Fitting a small binder to a DNA repair enzyme

A phenylalanine juts from a helix of the Neisseriales methylated-DNA--[protein]-cysteine S-methyltransferase, amid a greasy patch flanked by a glutamate and an arginine. This is the target site for a 71-residue minibinder. Every structure and binding outcome here is computed, and none comes from an experiment.

Target: MSYTAVIAAPFGHLGIVAPFQVVSRIEFLDASVPLLPPEPSSLAEEVERQLQEYFRHPGFHFDLPCRPQGTPFQQRVWQAIASLPSGATVSYGAIAQQLGSSARAVGQACGNNPLPIVIPCHRVLARSGLGGFNHSSAEQTLFIKFWLLRHEQQR

Starting binder: QSDYDFDSPEGREVLEELVKELKKEFGDVTEEEVKALLQKFGFDAKELASSPKLRKMVIAFLKELLAEQRQ

This is the structural model for those sequences.
Amino acid sequence: MSYTAVIAAPFGHLGIVAPFQVVSRIEFLDASVPLLPPEPSSLAEEVERQLQEYFRHPGFHFDLPCRPQGTPFQQRVWQAIASLPSGATVSYGAIAQQLGSSARAVGQACGNNPLPIVIPCHRVLARSGLGGFNHSSAEQTLFIKFWLLRHEQQR
Amino acid sequence: QSDYDFDSPEGREVLEELVKELKKEFGDVTEEEVKALLQKFGFDAKELASSPKLRKMVIAFLKELLAEQRQ
Repeated sequence: MSYTAVIAAPFGHLGIVAPFQVVSRIEFLDASVPLLPPEPSSLAEEVERQLQEYFRHPGFHFDLPCRPQGTPFQQRVWQAIASLPSGATVSYGAIAQQLGSSARAVGQACGNNPLPIVIPCHRVLARSGLGGFNHSSAEQTLFIKFWLLRHEQQR
Repeated sequence: QSDYDFDSPEGREVLEELVKELKKEFGDVTEEEVKALLQKFGFDAKELASSPKLRKMVIAFLKELLAEQRQ
């Protein structure tokens, strides 16, 4: 996959795919992946600006043109998650109940979220702990989820 | 170097609390394992000692990490 930009984040690097009119993907990358500054005045530059605002201010509200691709069910899960404010959390089971589904199906849709942070799947927790997060290594992925949750509790 | 942060009186107390809570679900967890994880992720002993909320969050994080590793 060709990234439009690769930027620094407090927990590593982020890959941004926003080649045209919409943000299509955000990916967690190891810090060994080289940075790639966005083109000036591009959508990717605006994505970087808003992500950096969020890293400075956990209450920052993203305003980006997003068209996440997925099944109708995945879209419903992502829409339900998108309404969660910074600092709020919900269980997988609560979303499942709202959508007439199962916690496992909601968890799978969360794992397929193409726009983490912007669609705040880190705010969805398992009943007994943090739950899973994304498809990267389990250790680093859980640390990123913890970092995002802690960040949002400080504001 | 960060090993010594958890050798202070406050750090020892925090480490013992975290190990005690984690052993409730992971009987095989060791103090050395918990200390290594805290150091790996850069957790600060004084900050943990001063914040019960942070300790609860760190316990939840370590539970998920240990569950994944024991799969």

That phenylalanine is Phe146, and the binder surrounds it with Phe43 from a loop and Met57, Val58 and Phe61 from helix 4. On either side, binder Lys40 pairs with target Glu139, and binder Glu47 with target Arg150. Each mutant is made from, and compared with, the best design so far, called the reference.

What does E64V do in helix 4? Prediction: it diminishes binding. Binder Glu64 lies against target Gly129, Leu130, Gly131 and Leu142, whereas the mutant cannot be placed reliably. A short, nonpolar valine may be a poor partner for the exposed backbone of this glycine-rich loop.

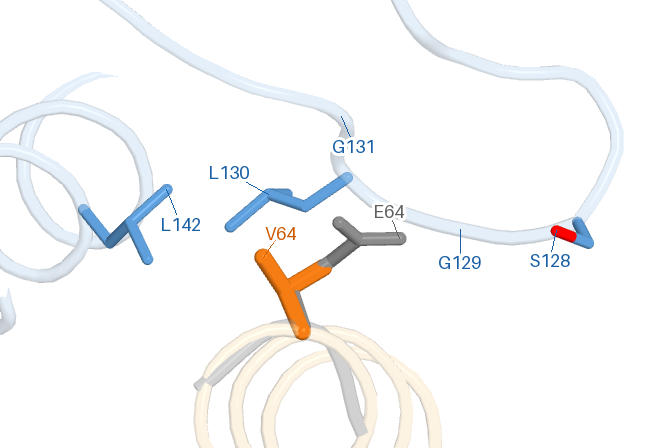
E64V near target Gly129, Leu130, Gly131 and Leu142, with the old side chain gray, the new one orange and target residues blue. These views use one predicted model apiece and draw its polar contacts as dashes; some don't hold up in repeat predictions, and the text doesn't count them.

How does K40S fare in helix 2? Prediction: binding is diminished. Binder Lys40 forms a salt bridge with target Glu139, and serine has neither the charge nor the reach to do so. That loss may explain why no dependable complex emerges.

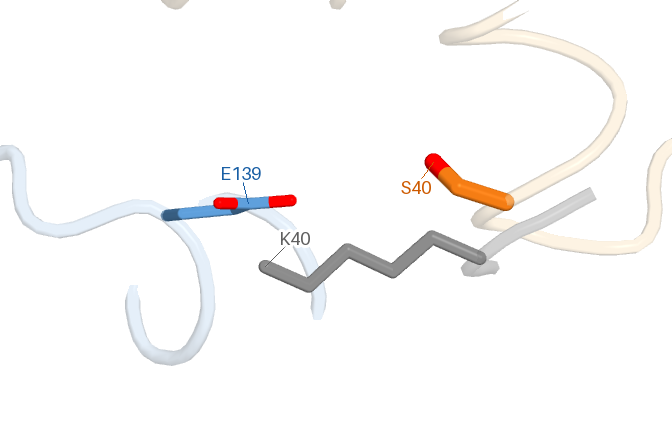
K40S beside target Glu139.

What about the loop replacement F43L? Prediction: binding is about the same, so Phe43 stays. Leucine still covers target Phe146 and adds Arg150, while binder Leu54 also reaches Phe146. An aromatic ring seems optional here.

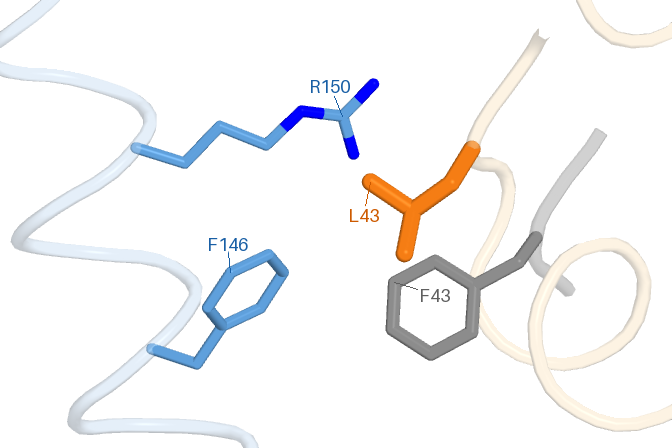
F43L with target Phe146 and Arg150.

And the same swap in helix 2, F41L? Prediction: this one diminishes binding. Binder Phe41 rests on target Glu139 and Phe143, but with leucine the binder's placement becomes uncertain. The broad ring probably fits against Phe143 in a way leucine cannot.

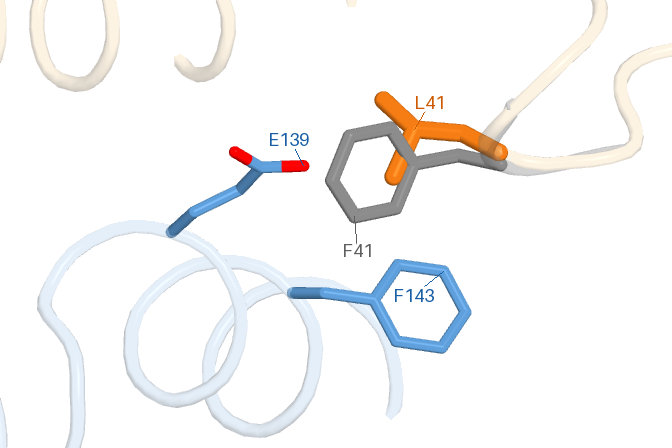
F41L laid onto the earlier design's pose, with target Glu139 and Phe143.

What follows from L65A in helix 4? Prediction: diminished binding. Binder Leu65 leans on target Glu139, and the mutant has no clear bound arrangement. Alanine's lone methyl group may leave too much space unfilled.

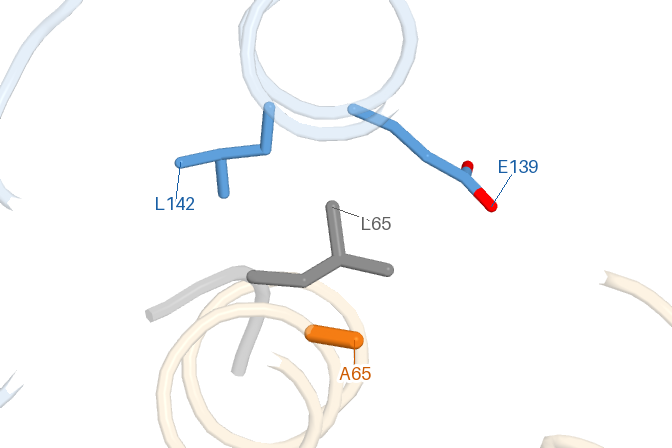
L65A near target Glu139 and Leu142.

How about Q69R, near the end of helix 4? Prediction: it boosts binding greatly, and the mutant becomes the reference. Binder Gln69 has no lasting contact with the target, but arginine forms a salt bridge to target Glu139. That carboxylate now has a second positive partner alongside binder Lys40, the likely source of the gain.

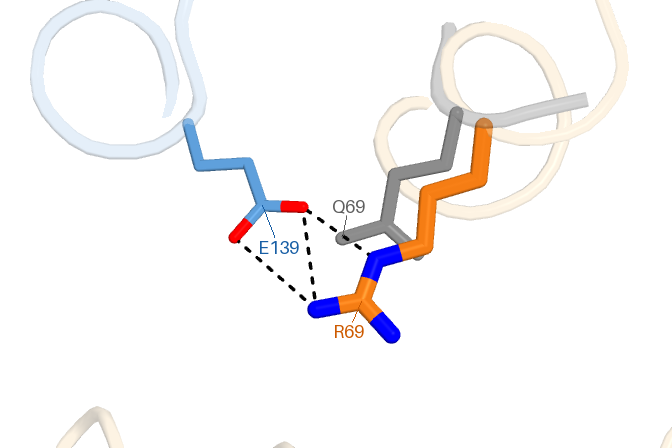
Q69R beside target Glu139.

What happens with L65H? Prediction: binding is sharply diminished. In the new reference, binder Leu65 touches both Glu139 and Leu142 of the target. Histidine yields no trustworthy complex, perhaps because its polar ring sits badly against Leu142.

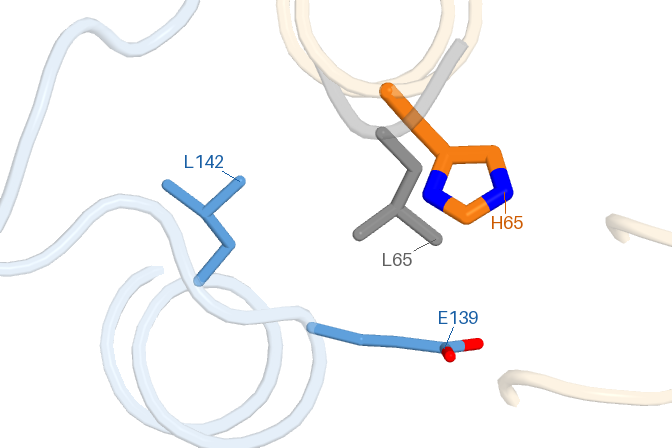
L65H with target Glu139 and Leu142.

What does K53H/L54E/F61S/L65F do to helix 4? Prediction: the set greatly diminishes binding. In the reference, binder Lys53 meets target Gln153, binder Leu54 meets target Arg150, and Phe61 and Leu65 cover the target's greasy patch. The mutant cannot be positioned with confidence. Trading Phe61 for a small, polar serine is a plausible cause, but the four effects cannot be separated.

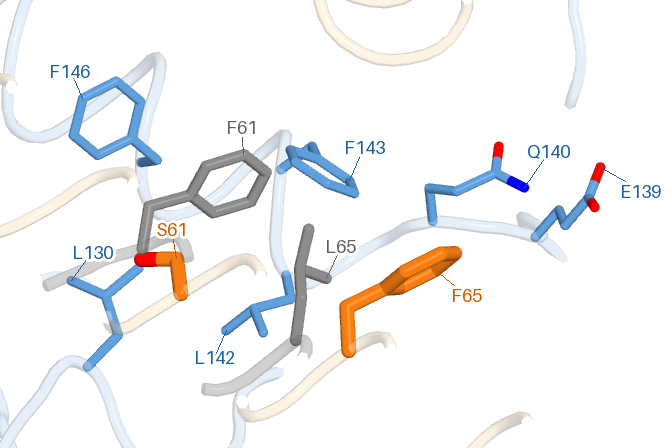
F61S/L65F among target Leu130, Glu139, Leu142, Phe143 and Phe146.

What comes of reversing a charge with E64K? Prediction: it diminishes binding. Binder Glu64 hydrogen-bonds to the backbone of target Gly131. Lysine still touches target Gly131 and Leu142 but loses that bond and the Leu130 contact, and binder Leu65 parts from Leu142. Together with E64V, this suggests the loop prefers a side chain that accepts hydrogen bonds.

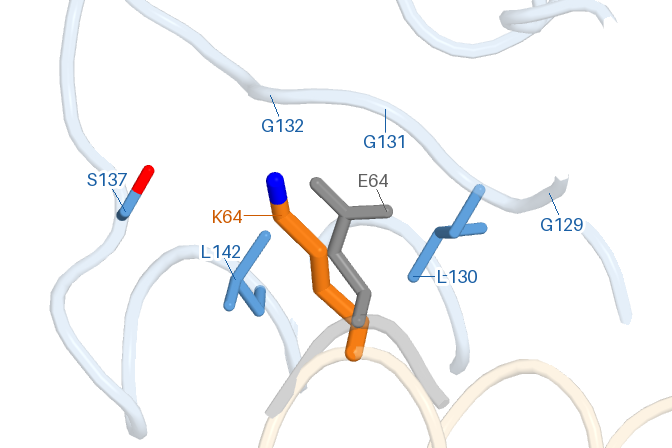
E64K near target Leu130, Gly131 and Leu142.

How does F61L fare, midway along helix 4? Prediction: binding is diminished. Leucine touches the same target residues as phenylalanine (Leu130, Leu142, Phe143 and Phe146), and binder Glu64 even gains a hydrogen bond to the Leu130 backbone. The contacts do not explain the result, though the larger ring may fill the space better.

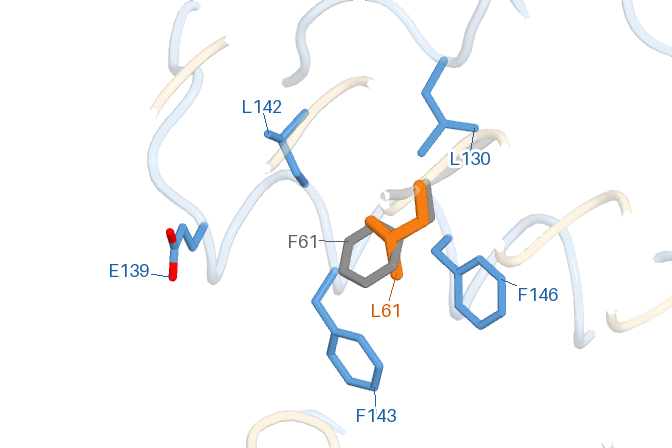
F61L among target Leu130, Leu142, Phe143 and Phe146.

What about M57L, one turn earlier? Prediction: a large boost to binding, making this the reference. Leucine keeps methionine's contacts with target Phe146, Leu149 and Arg150 but gives up Gln153. Nearby, binder Lys53 gains a backbone hydrogen bond with target Gln153, while binder Leu54 and Ala60 reach target Phe146 and Gly129, respectively. The shorter side chain may let the whole helix settle more snugly.

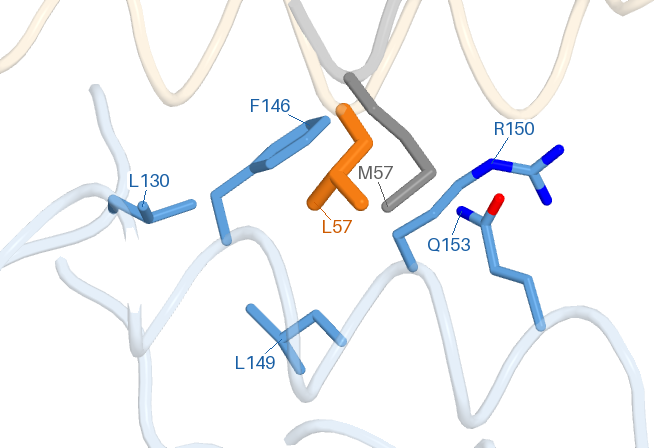
M57L with target Phe146, Leu149, Arg150 and Gln153.

What is the effect of F43I/L54F/K63I/E64D? Prediction: together they boost binding, and all four enter the reference. Binder Ile43 keeps its predecessor's contact with target Phe146, as Phe54 does with Phe146 and Arg150. Binder Ile63 rests against target Ser128 and Gly129, which lysine only grazes, and Asp64 hydrogen-bonds to the target backbone at Leu130 as well as Gly131. A closer fit to the loop may help, but no single replacement can take the credit.

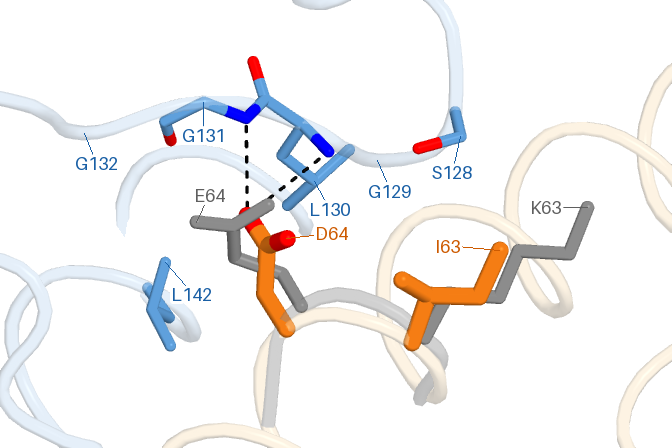
K63I/E64D beside target Ser128, Gly129, Leu130 and Gly131.

What does E25D do in helix 1? Prediction: binding is essentially unchanged, and Glu25 stays. Either acid merely brushes target Ser128, so length probably matters little at this fringe.

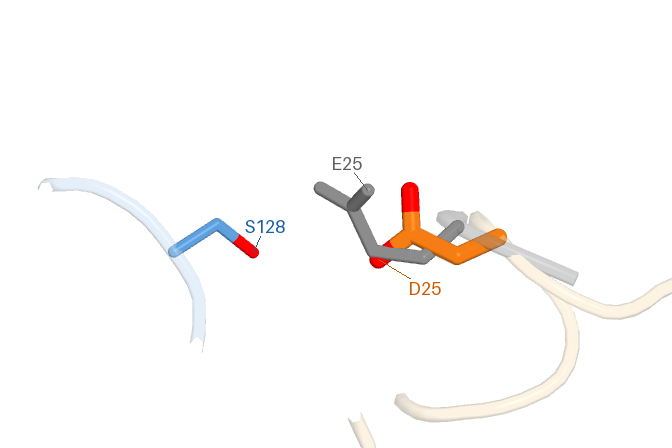
E25D near target Ser128.

How does F54W/F61H/L65F/R69Y fare? Prediction: binding is severely diminished. The mutant, which has no convincing bound position, alters three binder residues that cover target Leu142 and Phe146, and removes the Arg69 charge paired with target Glu139. Crowding, added polarity and the lost salt bridge could each contribute.

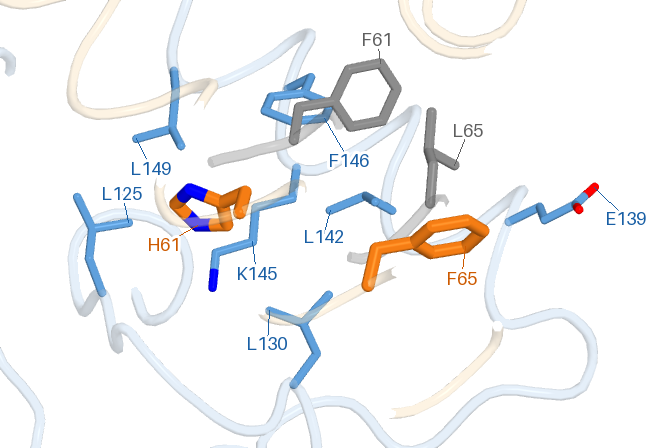
F61H/L65F among target Leu130, Glu139, Leu142 and Phe146.

What happens when L57M restores methionine? Prediction: it diminishes binding, so leucine stays. Methionine regains target Gln153, and new hydrogen bonds link binder Gly42 to target Arg150 and binder Lys53 to target Gly87. However, Lys53 loses its backbone bond with Gln153, and binder Asp64 no longer nestles against target Leu130. New contacts evidently need not add up to a better fit.

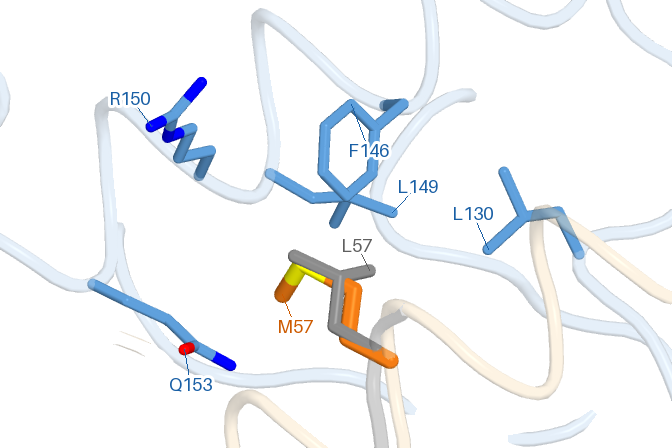
L57M with target Phe146, Leu149, Arg150 and Gln153.

What comes of E25D/K53Q/A60L/D64E? Prediction: binding holds about level, and the reference stands. Binder Gln53 retains target Gln153, while Leu60 and Glu64 preserve the hydrogen bonds to the target loop. Binder positions 25, 41 and 63 lose touch with target Ser128, Glu139 and Gly129, respectively. These effects may be small or may offset each other.

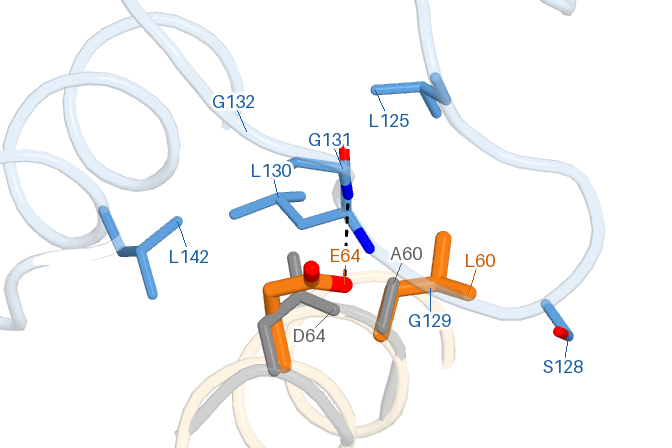
A60L/D64E near target Gly129, Leu130, Gly131 and Leu142.

And L65V? Prediction: little changes in binding, and Leu65 is kept. Valine touches target Glu139 but not Leu142, while binder Ala60 and Ile63 lose their packing against target Leu130 and Ser128, respectively. Set beside alanine and histidine, valine suggests that a branched, nonpolar side chain is enough here.

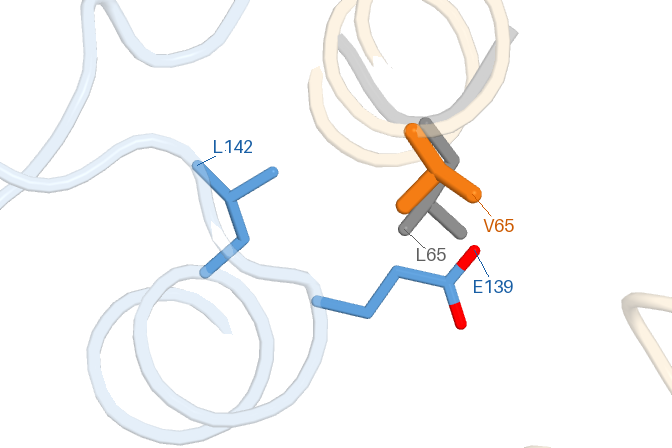
L65V with target Glu139 and Leu142.

The best design overall carries F43I/L54F/M57L/K63I/E64D/Q69R. It has a confidently modelled interface and is predicted to bind far better than the start.

Final binder: QSDYDFDSPEGREVLEELVKELKKEFGDVTEEEVKALLQKFGIDAKELASSPKFRKLVIAFLIDLLAERRQ

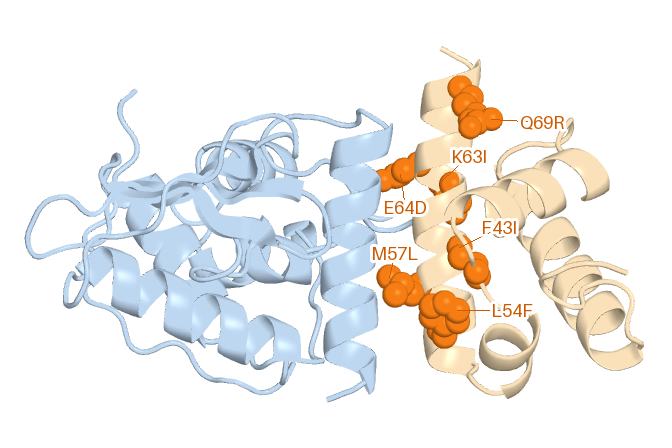
The final complex, with the target pale blue, the binder pale orange and side chains that differ from the start as orange spheres.

For this target, the predictions favor a nonpolar binder face over target Leu142, Phe143 and Phe146. That means phenylalanine at binder positions 41 and 61, leucine rather than methionine at 57, and leucine or valine at 65, with more freedom among nonpolar side chains at 43. Around that face, they favor Lys40 and Arg69 paired with target Glu139, and an acidic residue at binder position 64 to accept hydrogen bonds from the target loop's backbone. They argue against shrinking the rings at 41 and 61, putting alanine or histidine at 65, placing valine or lysine at 64, or leaving Glu139 without either one of its positive partners.